Nanobody variants against UPF0102 protein Marpi_0078

The target was UPF0102 protein Marpi_0078, from Petrotogaceae.

Target sequence: MNNKGKIYEDIAVKFLKKKGFKILKRNFTTRIGEIDIIAKDGNTLVFVEVKGGKDYYGNPAYRVNISKINKIIRVANIYINKFKPNFEETRIDVIGINDKFEISYFPDQRLI

Starting nanobody, numbered sequentially rather than by an antibody scheme: QVQLVESGGGMVQPGGSLRLSCAASGFPLSDARTSWVRRAPGKGPEWVSDIRRDGNRIYYADSVKGRFTISRDNAKNTLYLQMNSLKPEDTALYYCVKPGPYIFLGDDSWGQGTQVTVSS

A model of the two together, with the target as the first chain:
């Protein structure tokens, strides 16, 4: 992760903490992929993708492509099997951060 | 057991409106997020909208934003989709879906669907 990506991730973590999330893991990396931030929102286990620069949109309904969602799901399963966290639900959230450090938050991305 | 039963589909001309209903049983709608998903002929499922347990966080696909409104009635345990300004592209089998507790497709509960056909 380059210096700019770490700055964006730090901003995303601060944003999530302000929303009351508990941060469980950062940069959870496996052979098949990685998840930028793993957090808890109450009883929901949240897998967070952080996007910087021009690859985010101001559209509130922005959706991560299906290939990326499927990869996050597979890595999330590895995390759950390894750490056996307590939760009632799971969710994928996307945080976009532009060059002015403005946040766009796209909660609850799903395949369907 | 969880059951979801959709109704309110039909045939309508472009620009028309329909209101879909999803009667839920086996769980309170206030305890789970629920979604509308549609499947057009020859296409895979497309997420349309969902509403969270609290009823306050509501999300729409770009293709329907401003035209469709999701809502629910907790006392009747019924989910709704008000569809306005309908287009031929909205033609699909519309499903009410309760996602499972995990982000896997295999855990989801689906209704049988209700057909919406938009044509001249």
């Amino acid at each position: 992760m380059n210096n700019k990506g770490k700055i964006y991730e730090d901003i995303a973590v601060k944003f999530l903490k302000k929303k009351g999330f508990k941060i469980l893991k950062r940069n959870f990396t496996t052979r098949i992929g990685e998840i930028d931030i793993i957090a808890k929102d109450g009883n929901t286990l949240v897998f967070v993708e952080v996007k910087g620069g021009k690859d985010y949109y101001g559209n509130p309904a922005y959706r991560v492509n299906i290939s990326k969602i499927n990869k996050i799901i597979r890595v999330a399963n590895i995390y759950i099997n390894k750490f056996k966290p307590n939760f009632e639900e799971t969710r994928i959230d996307v945080i976009g951060i532009n060059d002015k450090f403005e946040i766009s938050y796209f909660p609850d991305q799903r395949l369907i | 057991q969880v059951q979801l039963v959709e109704s309110g589909g039909g045939m309508v001309q472009p620009g028309g409106s329909l209101r879909l209903s999803c009667a839920a049983s086996g769980f309170p709608l206030s305890d789970a997020r629920t979604s509308w998903v549609r499947r057009a002929p020859g296409k895979g499922p497309e997420w349309v909208s969902d509403i969270r347990r609290d009823g306050n966080r509501i999300y729409y696909a770009d293709s329907v934003k401003g035209r469709f409104t999701i809502s629910r009635d907790n006392a009747k345990n019924t989910l709704y989709l008000q569809m306005n300004s309908l287009k031929p592209e909205d033609t699909a089998l519309y499903y009410c879906v309760k996602p499972g507790p995990y982000i896997f497709l295999g855990d989801d509960s689906w209704g049988q669907g209700t057909q919406v056909t938009v044509s001249s």

All structures and binding effects described here were computed, and none was measured.

1. The first variant combined R53N in CDR2 with P99D and I103W in CDR3. Binder R53 had grazed target E89, and P99 had rested on target R110. Binder I103 had nestled among target F47, I73, T90, R91 and I92, its backbone hydrogen-bonded to T90. The binder with these substitutions was a weaker predicted hit than the starting design, which remained the incumbent. No reliable pose emerged. Tryptophan may have crowded the isoleucine's site, but the three effects could not be separated.

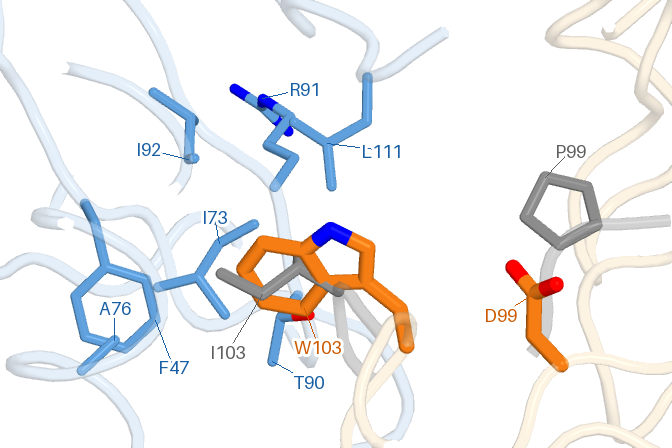
Binder I103W and P99D near target F47, I73, T90, I92 and L111, with old side chains gray, new ones orange and target residues blue. Here and below, any dashes link polar atoms that lie close in one sampled model; the discussion ignores those that don't recur across predictions.

2. P101R and F104W changed CDR3, where P101 had shared a backbone hydrogen bond with target T90 and F104 had touched target N77. Against the incumbent, the pair was predicted to be stronger, and both were kept. In a shifted pose, binder R101 retained the backbone pairing, lay against target F87 and hydrogen-bonded to its backbone. Binder W104 covered target helix residues I73, A76 and I80, while binder R33 gained a salt bridge to target E89. The larger ring plausibly suited that nonpolar patch, although neither substitution was tested alone.

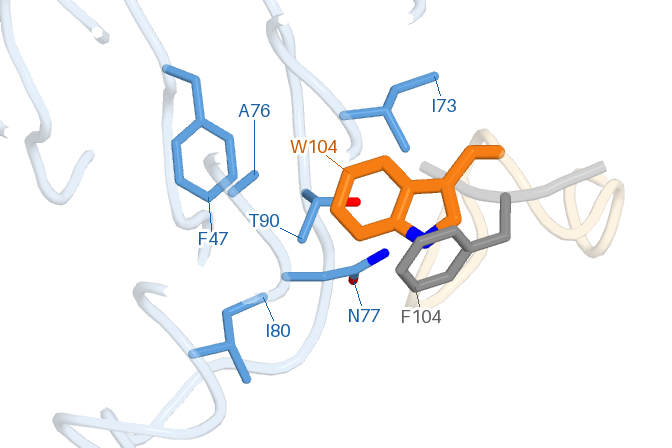
Binder F104W beside target I73, A76, N77 and I80.

3. R52Y in CDR2 accompanied G100R and I103S in CDR3. Binder R52 had formed a salt bridge with target D41 near target R91, G100 had skimmed target E88 through T90, and I103 had contacted target T90 and I92. With these substitutions, the modelled complex seemed far more loosely bound. Its geometry was uncertain. Serine would have offered less nonpolar surface at 103, though either other change could also have mattered.

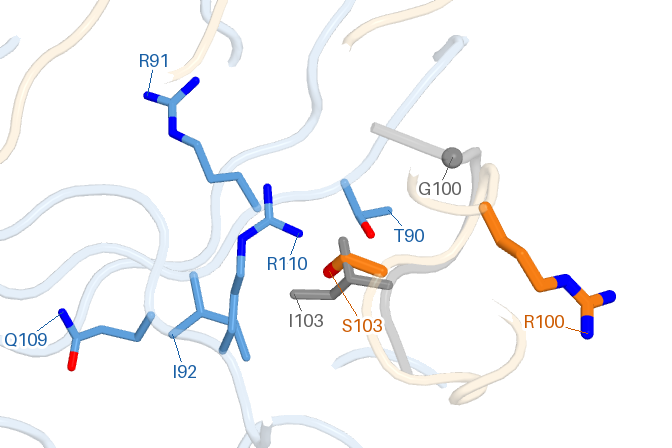
Binder I103S and G100R with target T90, I92 and R110.

4. R52S alone shortened the binder side chain that had paired with target D41 and sat near the like charge of target R91. The binder with R52S was a weaker predicted hit than the incumbent. Serine made no lasting target contact. Binder R57 and Y59 reached target K19, but this apparently did not compensate for losing the link to D41.

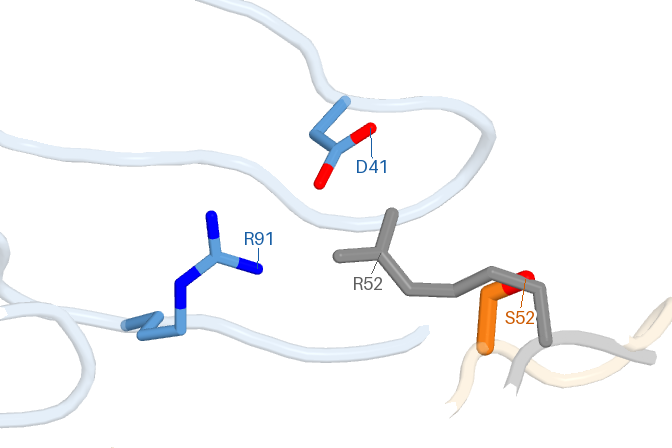
Binder R52S beside target D41 and R91.

5. R101P and I103P put two prolines into CDR3. Both old residues had made backbone hydrogen bonds to target T90, with R101 also touching target F87 and I103 target I92. Against the incumbent, predicted binding was far weaker, and the binder could not be placed reliably. Proline restricts the backbone and lacks an amide hydrogen, so it may have disrupted the pairing. However, P101 had paired with T90 in the starting design.

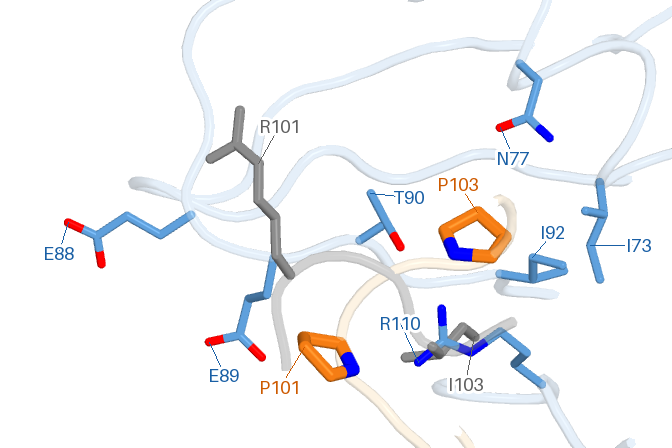
Binder R101P and I103P near target E88, E89, T90 and I92.

6. P99R, R101P and W104L came together in CDR3. P99 had leaned on target E89, R101 had engaged target F87 and T90, and W104 had covered target I73, A76 and I80. With all three changed, the computed complex seemed much more loosely bound and had no dependable arrangement. Reduced helix coverage and an altered loop shape were both possible causes.

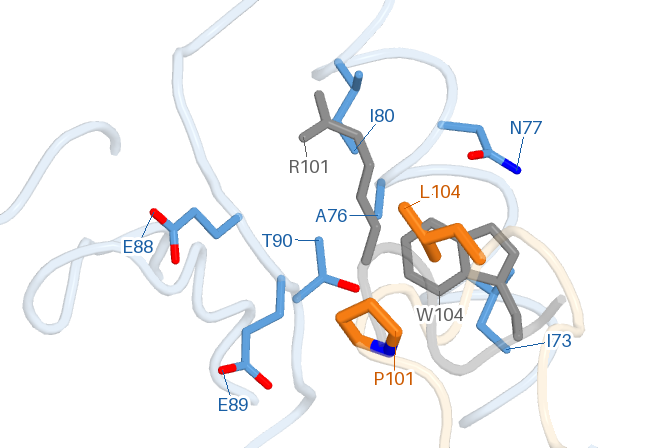
Binder W104L and R101P with target I73, A76, I80 and T90.

7. R33E in CDR1 was paired with R101T. Binder R33 had formed salt bridges with target E89 and D108, near target R91 and R110, while R101 had contacted target F87 and T90. The binder with this pair was a far weaker predicted hit than the incumbent. No trustworthy structure resulted. Glutamate facing two acidic residues suggested repulsion, but its effect was not isolated.

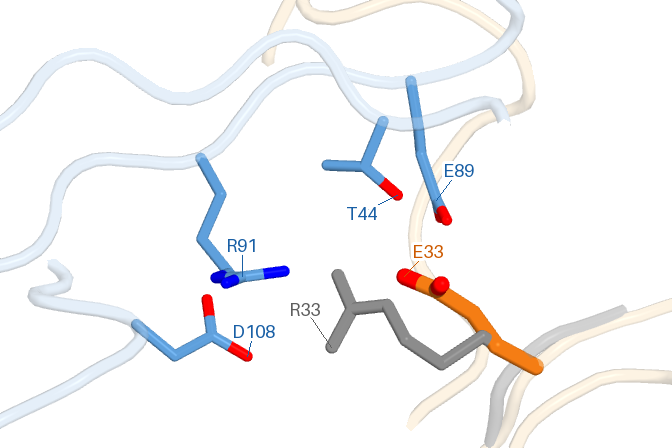
Binder R33E laid onto the incumbent's pose, near target E89, R91 and D108.

8. R52E reversed the charge of the binder residue that had bridged to target D41 beside target R91. Against the incumbent, it was computed to be far weaker. E52 gained a salt bridge with R91 but placed negative charge near D41, and binder R39 lost its hydrogen bond to the backbone of target I112. Together with R52S, this suggested that complementing D41 mattered more here than complementing R91.

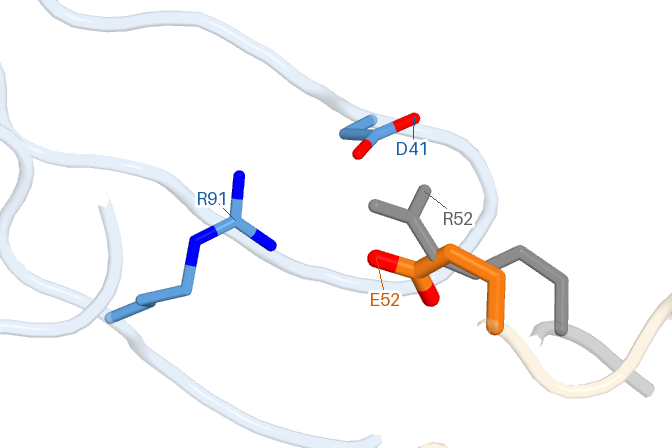
Binder R52E with target D41 and R91.

9. I103N and D108E both altered CDR3. Binder I103 had lain against target T90 and I92, and binder D108 had formed a salt bridge with target R110. With these substitutions, the modelled complex seemed far more loosely bound, and its contacts could not be assigned. Asparagine may have been too polar for the site, or the longer acid poorly positioned.

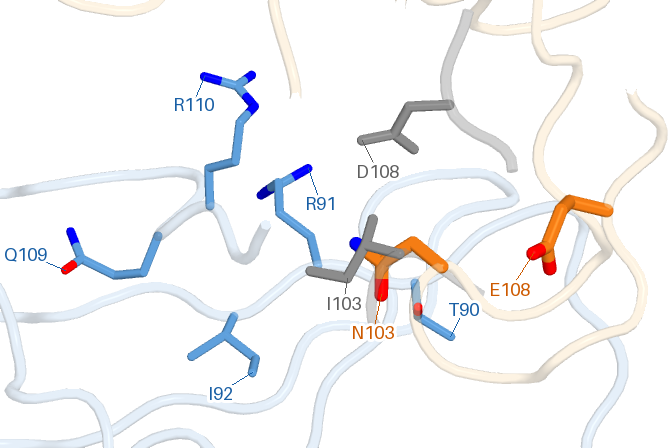
Binder I103N and D108E near target T90, I92 and R110.

10. R33P and D108Y replaced two charged binder residues. R33 had paired with target E89 and D108, and the binder's own D108 with target R110. The binder with both was a much weaker predicted hit than the incumbent, without a credible pose. Neither replacement could form a salt bridge, which offered a likely explanation, and proline might also have distorted CDR1.

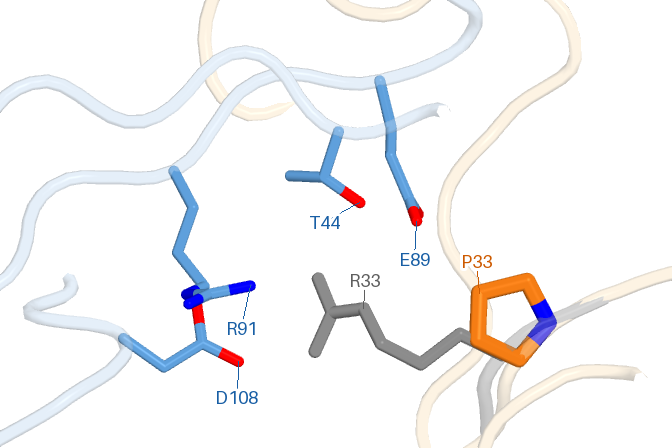
Binder R33P superposed on the incumbent's pose, with target E89, R91 and D108.

11. T34M in CDR1, Y59H in CDR2 and L105D in CDR3 changed residues that had lacked persistent target contacts. Against the incumbent, the combination was predicted to be stronger, and all three were carried forward. The pose moved: M34 still had no stable contact, H59 brushed target D41, and the D105 backbone hydrogen-bonded to target R110. Binder R52 gained a hydrogen bond to target T44, V97 met target L111, and R33 was no longer close to target R91 and R110. The benefit may have come from this resettling, with no single substitution identifiable as its cause.

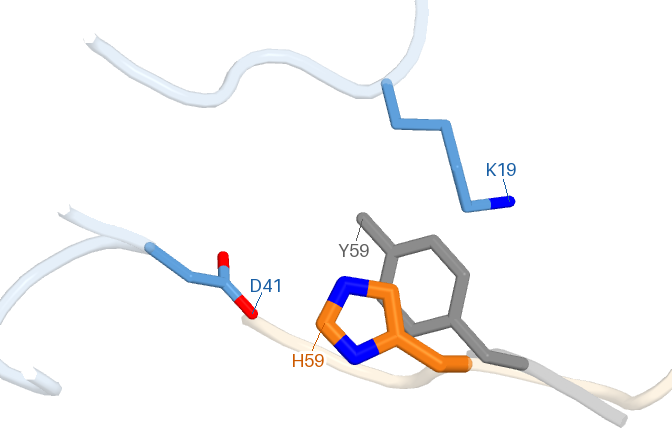
Binder Y59H near target K19 and D41.

12. R33N neutralized the CDR1 residue that had bridged to target E89 and D108. With R33N, the predicted complex seemed more loosely bound. Asparagine hydrogen-bonded to E89 but replaced neither salt bridge, and binder R52 exchanged its salt bridge to target D41 for one to E89. This single change suggested that the acidic pair favored a long, positive side chain over a merely polar one.

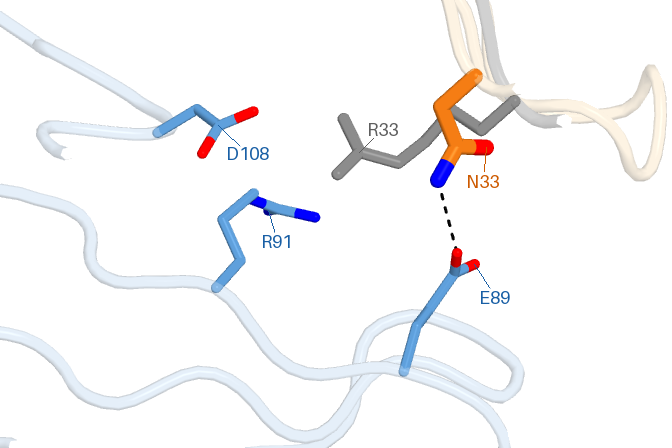
Binder R33N beside target E89, R91 and D108.

13. P99K replaced the CDR3 proline that had rested against target L111. The binder with P99K was a far weaker predicted hit than the incumbent. Lysine formed a salt bridge with target D108 but approached the positive target R110. Binder V97 lost contact with target L111, and P45 with target I112. Repulsion, lost nonpolar contact and a less constrained loop may have outweighed the new ion pair.

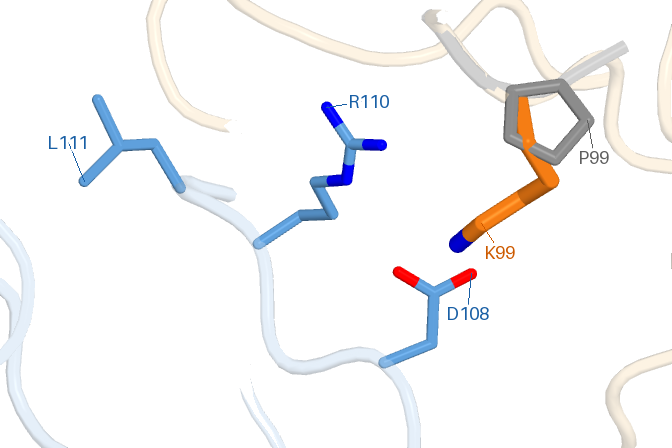
Binder P99K among target D108, R110 and L111.

14. R33Y was combined with the reversion H59Y. Binder R33 had paired with target E89 and D108, whereas H59 had only brushed target D41. Against the incumbent, computed binding was far weaker, and no convincing pose was found. Losing the charge at 33 was a plausible cause, consistent with R33N, but the reversion's share remained unknown.

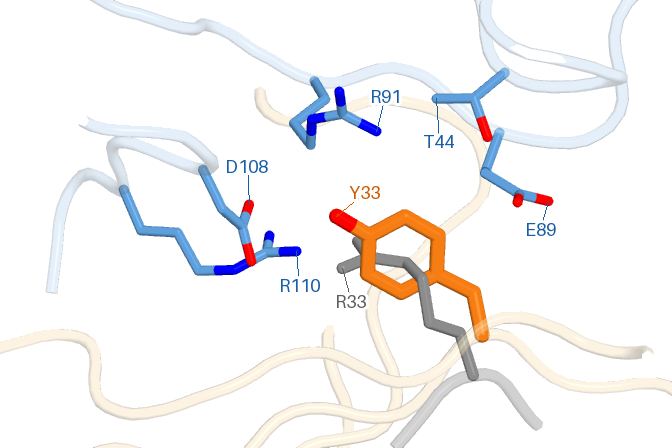
Binder R33Y near target T44, E89, R91 and D108.

15. S35G, R52G and G100Y changed one residue in each CDR. Binder S35 had grazed target L111, and G100 had skimmed target R110. Binder R52 had held target D41 by a salt bridge and a hydrogen bond to its backbone, and had also hydrogen-bonded to target T44. With these substitutions, the modelled complex seemed more loosely bound. Binder Y100 lay against target R110 and H59 reached target Y105, but neither glycine kept a lasting contact. As with R52S, losing the link to D41 may have outweighed the gains, though the three changes were not separated.

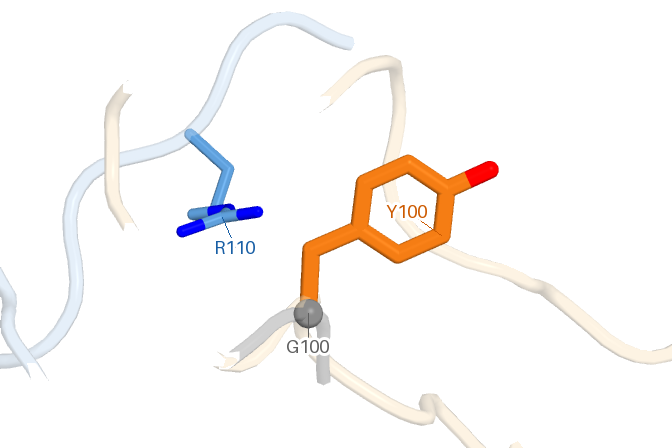
Binder G100Y beside target R110.

16. P99I exchanged the binder proline lying on target L111 for a branched nonpolar residue. The binder with P99I was a much weaker predicted hit than the incumbent. Isoleucine touched target R110 instead, and binder V97 and D108 both lost contact with L111. Since lysine and isoleucine both fared poorly, proline's compact ring and backbone constraint probably mattered more than hydrophobicity alone.

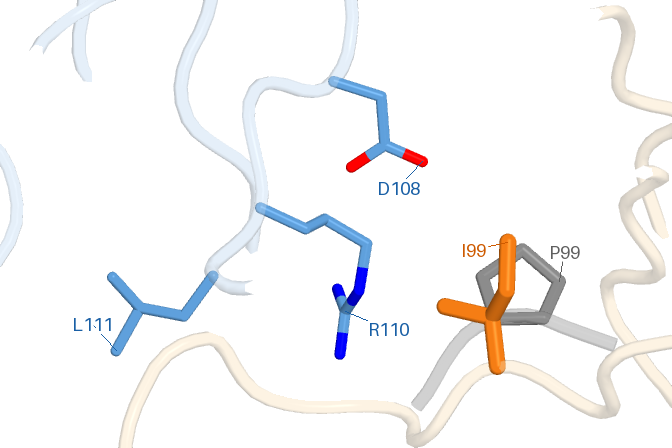
Binder P99I beside target D108, R110 and L111.

17. R52H replaced the CDR2 arginine that had engaged target D41 and T44 while sitting near the positive target R91. Against the incumbent, it was predicted to be stronger, and it was kept. Histidine rested on D41 and hydrogen-bonded to it, and binder H59 also settled against D41, although binder R33 moved close to target R91. Unlike serine, glycine or glutamate, histidine preserved a favorable link to D41. Being mostly neutral, it probably did so without arginine's repulsion from R91.

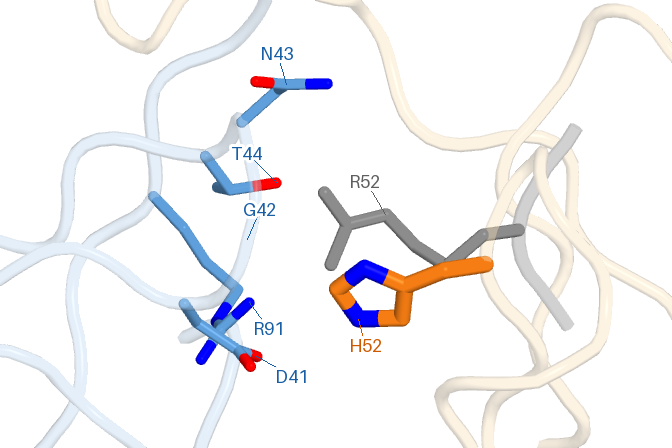
Binder R52H near target D41, T44 and R91.

18. D105E lengthened an acidic CDR3 side chain that had been in only marginal contact with target R110. With D105E, the computed complex seemed about as tightly bound, and the incumbent retained D105. Binder E105 hydrogen-bonded to R110 through its backbone, as aspartate had when first introduced. A backbone contact would depend little on side-chain length, which may explain the similar result.

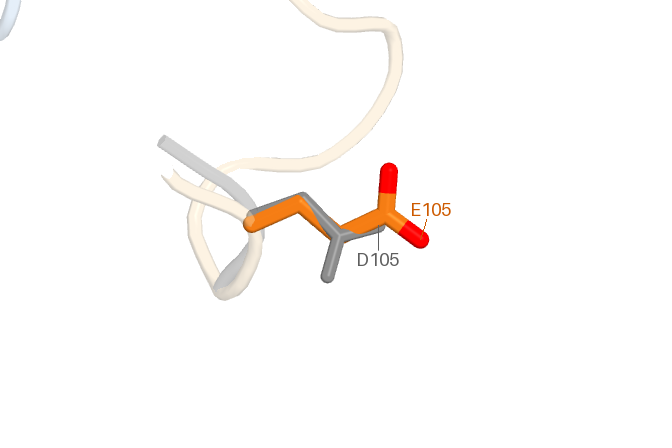
Binder D105E, with no target residue close enough to be drawn.

The best design overall was variant 17, which carried T34M, R52H, Y59H, P101R, F104W and L105D. It was predicted to bind far better than the starting nanobody, and its interface was modelled with confidence.

Final sequence: QVQLVESGGGMVQPGGSLRLSCAASGFPLSDARMSWVRRAPGKGPEWVSDIHRDGNRIHYADSVKGRFTISRDNAKNTLYLQMNSLKPEDTALYYCVKPGRYIWDGDDSWGQGTQVTVSS

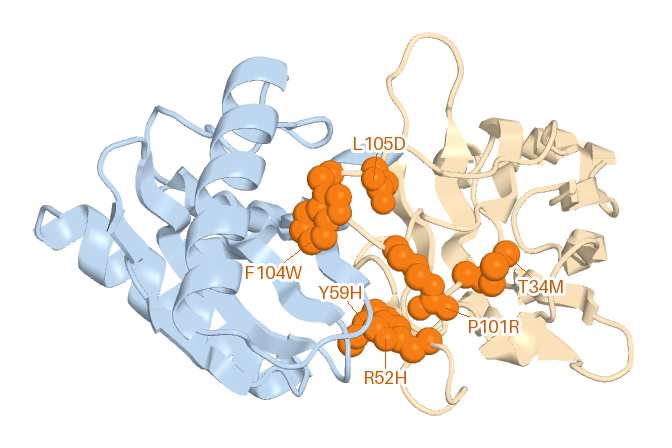
The whole final complex, with the target pale blue, the binder pale orange and the side chains that differ from the start as orange spheres.

The predictions favored a CDR3 that paired its backbone with target T90 through positions 101 and 103 and covered the neighboring nonpolar surface. Isoleucine suited position 103, among target F47, I73 and I92, and every variant replacing it fared worse, though always alongside other changes. Aromatic residues flanked it, with binder Y102 on target F87 and W104 on target N77, I80, F87 and T90. Proline was preferred at 99, where it joined binder V37, V97 and W110 around target L111.

Among the polar contacts, the predictions favored arginine at binder position 33, bridging target E89 and D108, and histidine at 52, hydrogen-bonding to target D41 with support from binder R57 and H59. The binder's own D108 supplied an acidic partner for target R110, although it was never varied alone, and position 105 accepted either acid. The models argued against removing the positive charge at 33, placing an acid or a very small residue at 52, replacing the proline at 99, or putting a polar residue, proline or tryptophan at 103. A new salt bridge was not enough to improve predicted binding when it also brought like charges together and displaced existing contacts.